# Designing a minibinder for a pyridoxamine 5'-phosphate oxidase family protein

The target is a pyridoxamine 5'-phosphate oxidase family protein from Actinomycetota, or possibly one domain of it.

Target sequence: MSTLAESASAFVETAHRVVWAAVATVDPDGRPRSRVLHPIWEWDGESLVGWIGTGQTSVKADALAGTPFVSVNYWDATQDVATAECAATWCTDIETRRKVWDMYVNAAPPLGYDPSVIPGWESAESDAFSVLRLDPYRLRAFPGTMLVEGTGVVHSWRSAEH

Starting binder, 86 residues: SSEAVRRVRRYLRENGDANPGMLLLLLDGALSQGGNPEYDDVAEELLRRLFKKPRNRDYVRSVVDEHPDIAPRVQQVFDELLQKYS

The predicted pose of the binder on its target:
């Protein structure tokens, strides 16, 4: 079992390289559903927070209202895997929306992009620009070289409360 | 067209299909604005563009599945594309 710092550092390295994640929610009937989303992660040396600029479709909104948790999975052709199980919270405050908008603008492509190209997202203040906050309680970062060659370091972390 | 629609069209001119994930994100955004004729136009254009390549079709279906309240005109375009490429 790795420390948070070891696991978060490895997770973010893979997540920001792969960029697009399968994000699973649980529908009101208890069944899982997934889609591809574009999270961006913030590691400050003590806490890891994920952010997703995304529309609040009725499917995601209904799922998260009943079960405010997501599973996030990154996987690429090198067989690198990064996984986060998270509590998920919609953020309505303008300060958070502006911060996340700026994170996307300032990150290097392909992680970064201009959010104003998304229909309905004229600025960070646009009502259609929604931000989902992810608070991880479980992290895994598995290098593909471990699977293929038996090399690298496997990281796994779980918060004490989960 | 609105400033938002012009930005999408500029993005498509400048980037083409180089980033399919961004095209799917644009489609998701346009579908979320259903009932606005300008965004319905964008959604239909993105559907036609993405469906030209067989590898995109399952991903497009996945995005549309997230929008049960899709505008009827856009739903019709999606249904026609499914039929054409079935």
């Amino acid at each position: 079992m790795s420390t948070l710092a070891e696991s978060a550092s490895a997770f973010v390295e893979t997540a920001h390289r792969v960029v697009w994640a399968a994000v699973a929610t649980v529908d009101p009937d208890g069944r899982p559903r997934s889609r591809v989303l574009h999270p961006i992660w913030e590691w400050d040396g003590e806490s890891l927070v994920g952010w997703i600029g995304t529309g609040q479709t009725s499917v995601k909104a209904d799922a998260l209202a009943g079960t405010p948790f997501v599973s996030v999975n990154y996987w690429d052709a090198t067989q690198d895997v990064a996984t986060a199980e998270c509590a998920a919270t919609w953020c309505t405050d303008i300060e958070t929306r502006r911060k996340v908008w700026d994170m996307y603008v300032n990150a290097a492509p392909p992680l970064g992009y201009d959010p104003s190209v998304i229909p309905g997202w004229e600025s960070a203040e646009s009502d259609a620009f929604s931000v989902l906050r992810l608070d991880p309680y479980r992290l895994r970062a598995f290098p593909g070289t471990m699977l293929v060659e038996g090399t690298g370091v496997v990281h796994s972390w779980r918060s004490a409360e989960h | 067209s609105s400033e938002a629609v012009r930005r999408v069209r500029r993005y498509l001119r400048e980037n083409g299909d180089a980033n399919p994930g961004m095209l799917l994100l644009l489609l998701d955004g346009a579908l979320s604005q259903g009932g606005n004729p300008e965004y319905d136009d964008v959604a239909e254009e993105l559907l036609r563009r993405l469906f030209k390549k067989p590898r995109n079709r399952d991903y497009v279906r996945s995005v549309v599945d997230e929008h049960p309240d899709i505008a009827p005109r856009v739903q019709q375009v999606f249904d026609e594309l499914l039929q054409k490429y079935s």

The target's site includes W20, a largely nonpolar stretch from Y113 to E122, and a neighbouring patch around R35, T57, V59 and K60. All structures and outcomes here are model predictions, not experimental results. Substitutions are always in the binder, and the residues they touch belong to the target.

## Helix 2 and its neighbours

Trial 1 combines L25H and Q33F in helix 2, where L25 rests on W20, Y113 and I118, and Q33 on G120. Versus the starting design, the pair is predicted to bind about equally well. H25 adds W121 and a hydrogen bond to Y113, and F33 adds P119 and A128, but binder Y39 loses its packing on G120. The cost of burying a polar histidine may offset the gains.

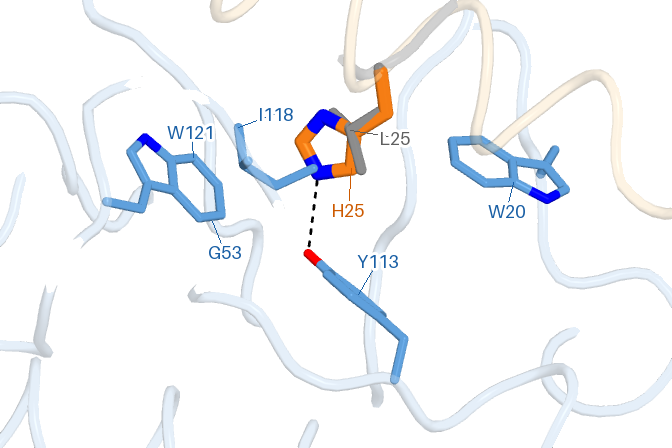
Close-up of L25H near target W20, Y113, I118 and W121, with the old side chain gray, the new one orange and target residues blue. Only one of the repeated predictions is pictured each time, with dashes for its possible hydrogen bonds; the text goes by what most predictions agree on, which may be fewer bonds.

Trial 2 makes S32T, at a helix 2 serine that grazes T57. Benchmarked against the start, it ranks about the same for predicted binding. Threonine also only grazes T57, so its extra methyl seems to add little.

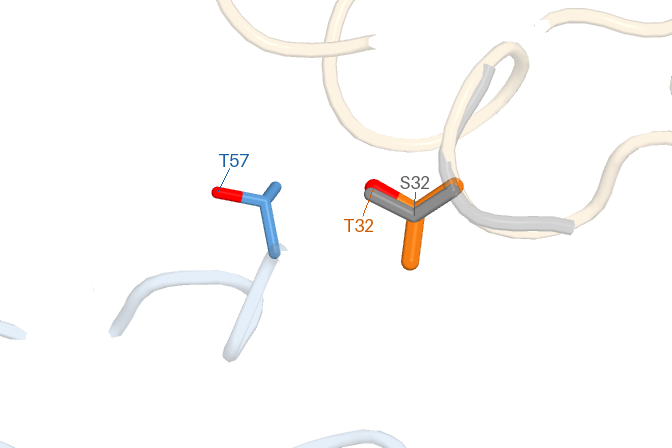
Close-up of S32T beside target T57.

Trial 3 makes L26F, replacing a leucine that lies on V117 and I118. In the prediction, it likely ties with the start on binding. The ring also reaches P119, while binder Y39 again slips off G120, so extra bulk may simply trade one contact for another.

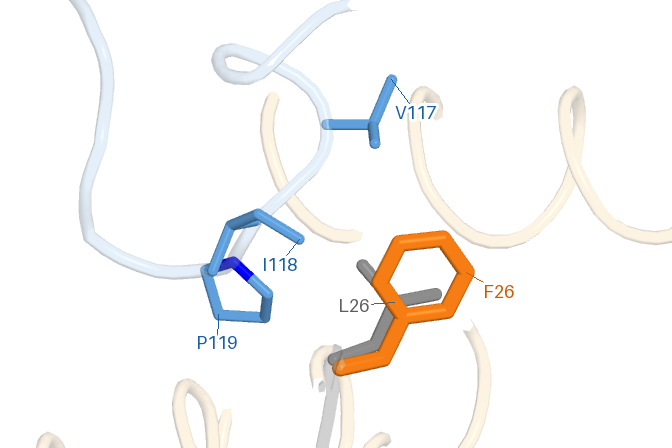
Close-up of L26F with target V117, I118 and P119.

Trial 4 pairs G21T, at a glycine that brushes W20, with L25A, at the leucine against W20, Y113 and I118. Interaction with the target is predicted to be disfavoured relative to the start. T21 settles on W20, but A25 loses Y113 and hardly reaches the others. Lost nonpolar packing is the likely cause, though neither substitution is tested alone.

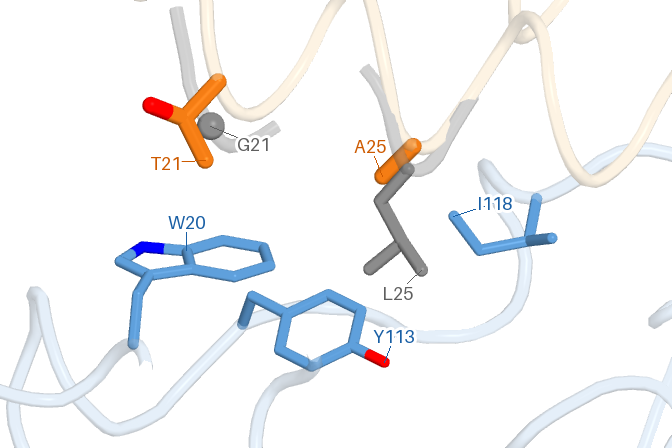
Close-up of L25A and G21T with target W20, Y113 and I118.

Trial 5 combines V8A, at a helix 1 valine skimming V117 and P119, with Q33E, at the glutamine on G120. Versus the start, predicted binding is worse. A8 only skims V117, while E33 keeps G120. Either the smaller side chain or a negative charge near target E122 could be responsible.

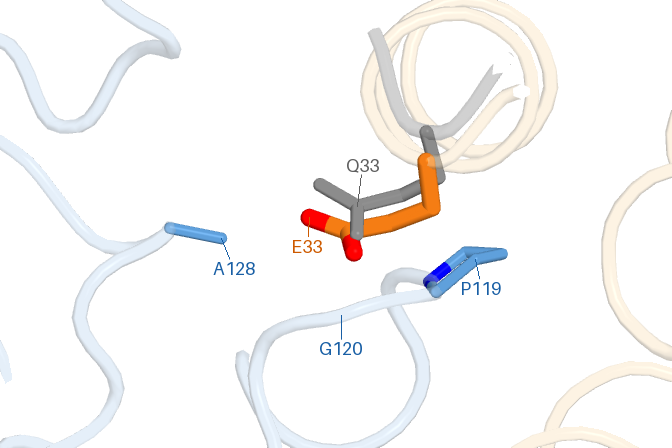
Close-up of Q33E with target P119, G120 and A128.

## Helix 4 and the R35 patch

Trial 6 joins L25F, at the leucine against W20, Y113 and I118, with E66L in helix 4. E66 lies against V59 and forms a salt bridge with R35. The variant ranks below the start for predicted binding. It has no reliable docked position, so crowding at 25 and loss of charge at 66 are only possible explanations.

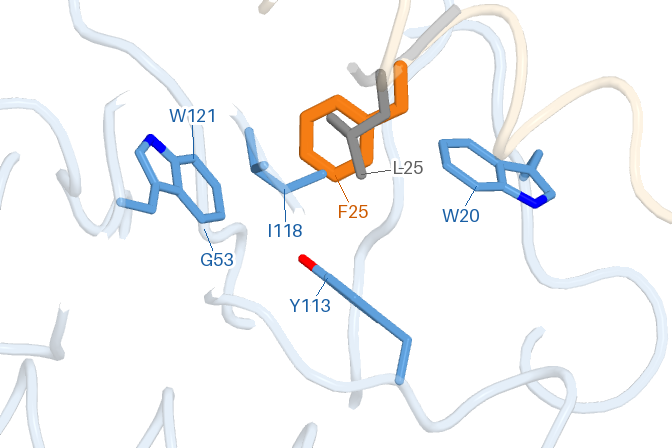
Close-up of L25F with target W20, Y113, I118 and W121.

Trial 7 makes E66Y alone, replacing the partner of R35 and V59. Against the start, it likely ties on predicted binding. Y66 lies on K60, binder N19 hydrogen-bonds to W20 and binder Y59 meets V36, while binder A30, Q33 and Y39 lose their packing on P119 and G120. The salt bridge appears dispensable when a shifted pose supplies other contacts.

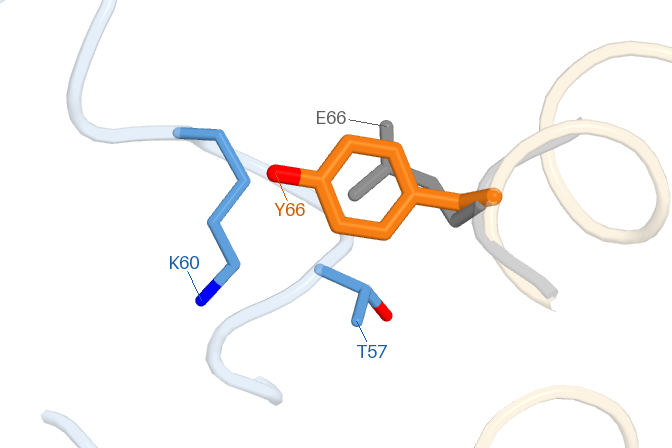
Close-up of E66Y with target T57 and K60, the old binder laid onto the new pose.

Trial 8 pairs R7D, at a helix 1 arginine lightly touching S116, V117 and E122, with E66I at the R35 salt bridge. Compared with the start, interaction is predicted to be disfavoured. The complex cannot be placed with confidence. Aspartate may repel target E122, and isoleucine offers R35 no polar partner.

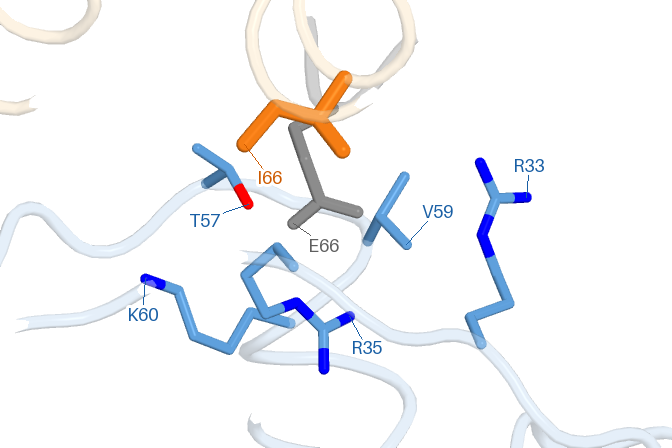
Close-up of E66I with target R33, R35, T57, V59 and K60.

## Around target V117 and P119

Trial 9 combines R7N, at that same peripheral arginine, with Y39V in helix 3. Y39 covers P119 and G120 and hydrogen-bonds to the G120 backbone. The pair is expected to bind about as well as the start. N7 still brushes S116 and V117, V39 makes no lasting contact, and binder Y59 gains V36. Neither original side chain seems essential.

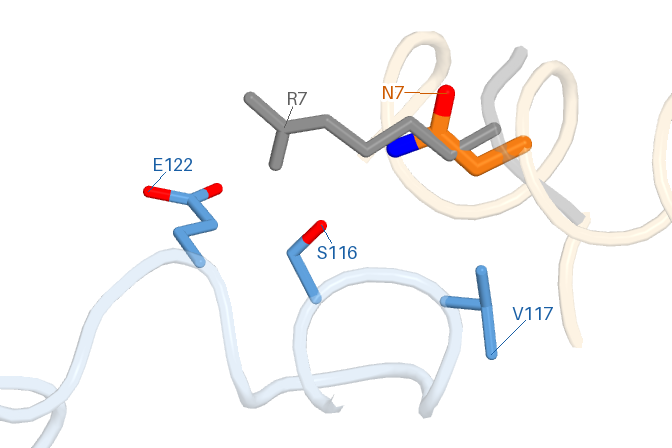
Close-up of R7N with target S116, V117 and E122.

Trial 10 makes L26M, at the leucine on V117 and I118. It ranks higher than the start for predicted binding and becomes the best design so far. M26 keeps V117 and exchanges I118 for P119. A flexible, unbranched chain may follow this surface better than leucine or a rigid phenylalanine.

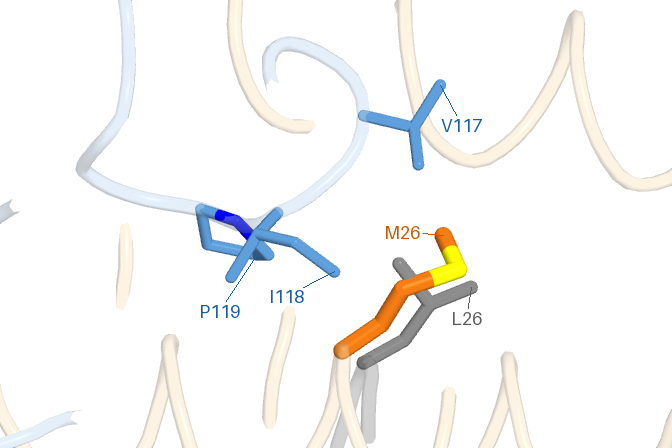
Close-up of L26M with target V117, I118 and P119.

Trial 11 makes M22Y, at a helix 2 methionine resting on Y113. Against the best design so far, it likely ties on predicted binding, so M22 stays. Y22 adds W20 and hydrogen-bonds to H38 and the backbone of P110 and L111. Meanwhile binder Y11, L25 and E66 lose packing on V117, W20 and R35 respectively, which may cancel the benefit.

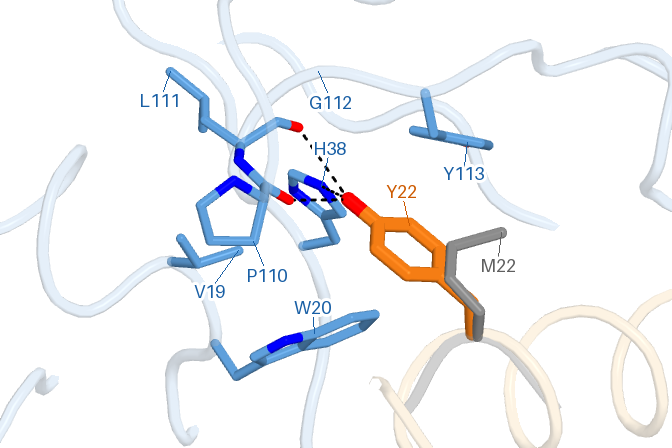
Close-up of M22Y with target W20, H38, P110, L111 and Y113.

Trial 12 pairs A30R and Q33N, whose original residues sit on P119 and G120 respectively. Interaction is predicted to be strongly disfavoured relative to the best design so far. No dependable pose emerges. A long, charged arginine plausibly cannot fit where alanine meets proline, though Q33N may contribute.

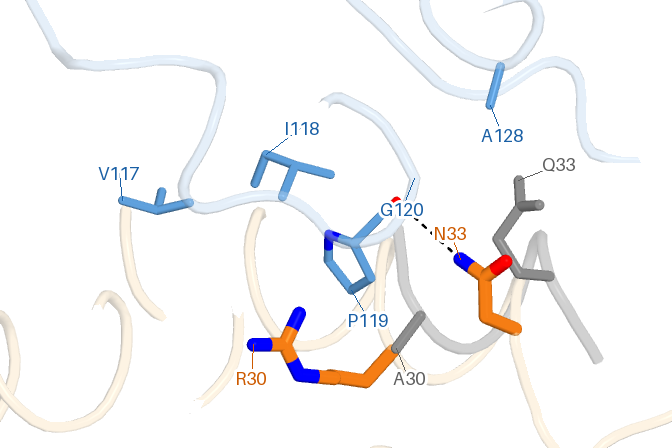
Close-up of A30R and Q33N with target V117, I118, P119, G120 and A128.

## Both patches and the periphery

Trial 13 combines M26F, at the methionine on V117 and P119, with H67Y, at a loop histidine on T57. Versus the best design so far, predicted binding is worse. F26 trades P119 for I118, Y67 moves to S58, and binder E66 and P68 lose packing on R35 and V59, despite new hydrogen bonds from binder S1 and R7. This fits a preference for methionine at 26, but H67Y is not isolated.

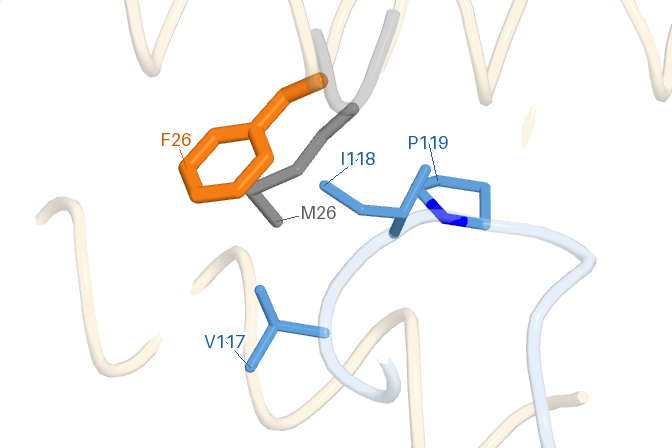
Close-up of M26F with target V117, I118 and P119.

Trial 14 joins A30Q, at the alanine on P119, with E66P, at the glutamate on R35 and V59. It ranks far below the best design so far for predicted binding. Its pose is uncertain. Glutamine may crowd P119, while proline removes the charge and could distort the end of helix 4.

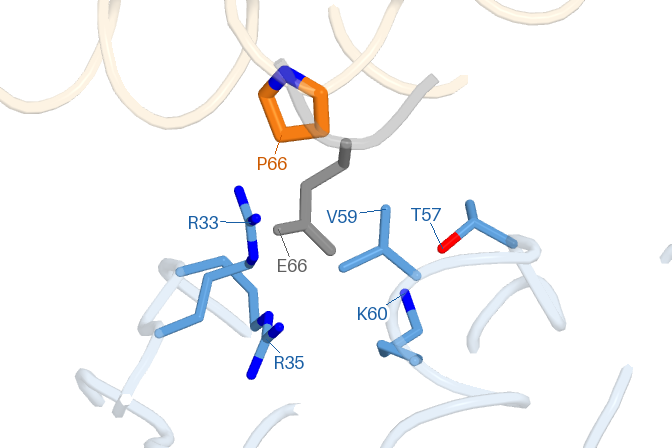
Close-up of E66P with target R33, R35, T57, V59 and K60.

Trial 15 pairs N19D, at a loop asparagine grazing W20, with E66D at the R35 salt bridge. The pair likely wins on predicted binding by a wide margin and becomes the best design so far, retaining M26. D19 still only grazes W20. D66 keeps V59, forms salt bridges with R35 and K60, and hydrogen-bonds to T57 through its backbone, while binder A4 and V8 settle on E122 and P119. The shorter acid may seat the binder more closely, although its effect cannot be separated from N19D.

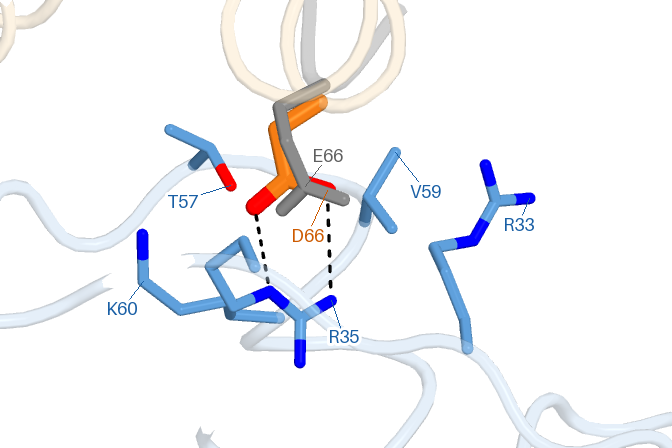
Close-up of E66D with target R33, R35, T57, V59 and K60.

Trial 16 makes V8A alone, with the valine now resting on P119. Relative to the best design so far, interaction is predicted to be disfavoured. A8 still meets P119 and other binder residues gain contacts, so the contacts do not explain the drop. Valine may fill the space better, consistent with trial 5.

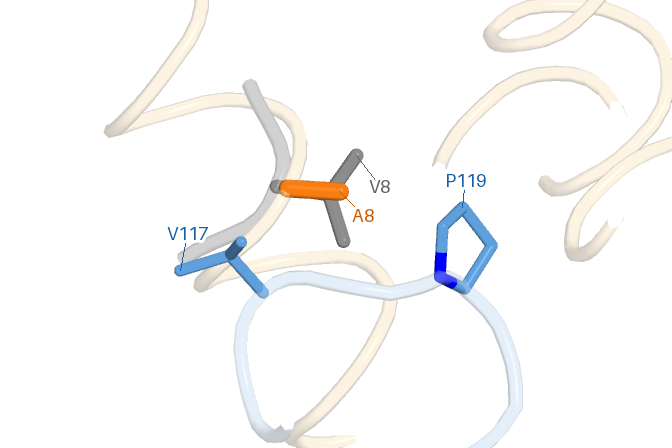
Close-up of V8A with target V117 and P119.

Trial 17 combines D58A in helix 4 with Q83K in helix 5, where neither residue has a lasting target contact. The pair is predicted to bind better than the best design so far and is kept. Both new residues remain off the interface. Binder V8 gains V117, while binder D66 loses its K60 salt bridge and T57 hydrogen bond. These contacts leave the gain unexplained, though helix stability or a less negative net charge could contribute.

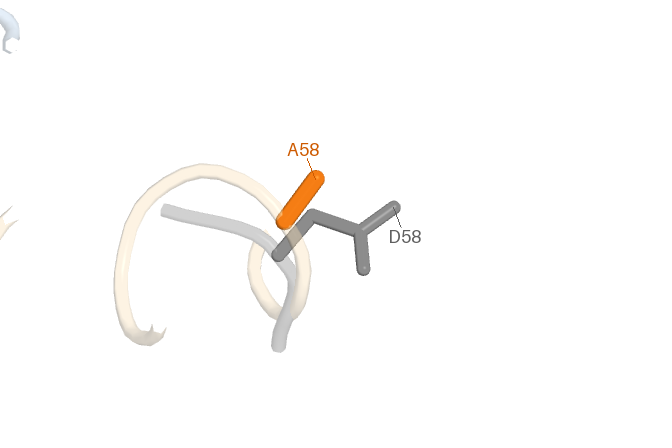
Close-up of D58A, with no target residue near enough to be drawn.

## The interface as a whole

The overall best design comes from trial 17 and carries N19D, L26M, D58A, E66D and Q83K. Its interface is confidently modelled, and its predicted binding is far better than that of the start.

Final sequence: SSEAVRRVRRYLRENGDADPGMLLLMLDGALSQGGNPEYDDVAEELLRRLFKKPRNRAYVRSVVDDHPDIAPRVQQVFDELLKKYS

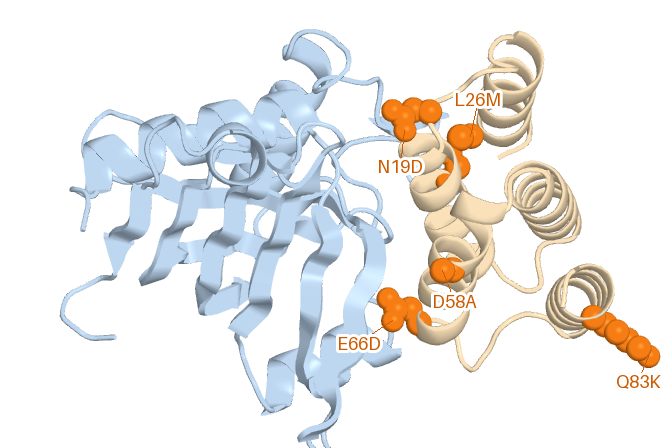
The whole final complex, with the target pale blue, the binder pale orange and side chains that differ from the start as orange spheres.

The predictions favour a nonpolar binder face, with M22 and L25 against target W20 and Y113, and V8, M26 and A30 along target V117 to P119. Methionine does best among the residues tried at binder 26, and valine beats alanine at 8. At the other patch they favour binder D66, tested together with D19, paired with target R35 and resting on target V59. Its bridge to target K60 appears optional, and binder positions 22, 32 and 39 tolerate some change.

The predictions argue against alanine at binder 8 and, more tentatively because these were tested only in pairs, against long side chains at 30, alanine or phenylalanine at 25, and leucine, isoleucine or proline at 66. Larger aromatics that reach more of the target bring no predicted gain here, so fit seems to matter more than added contact.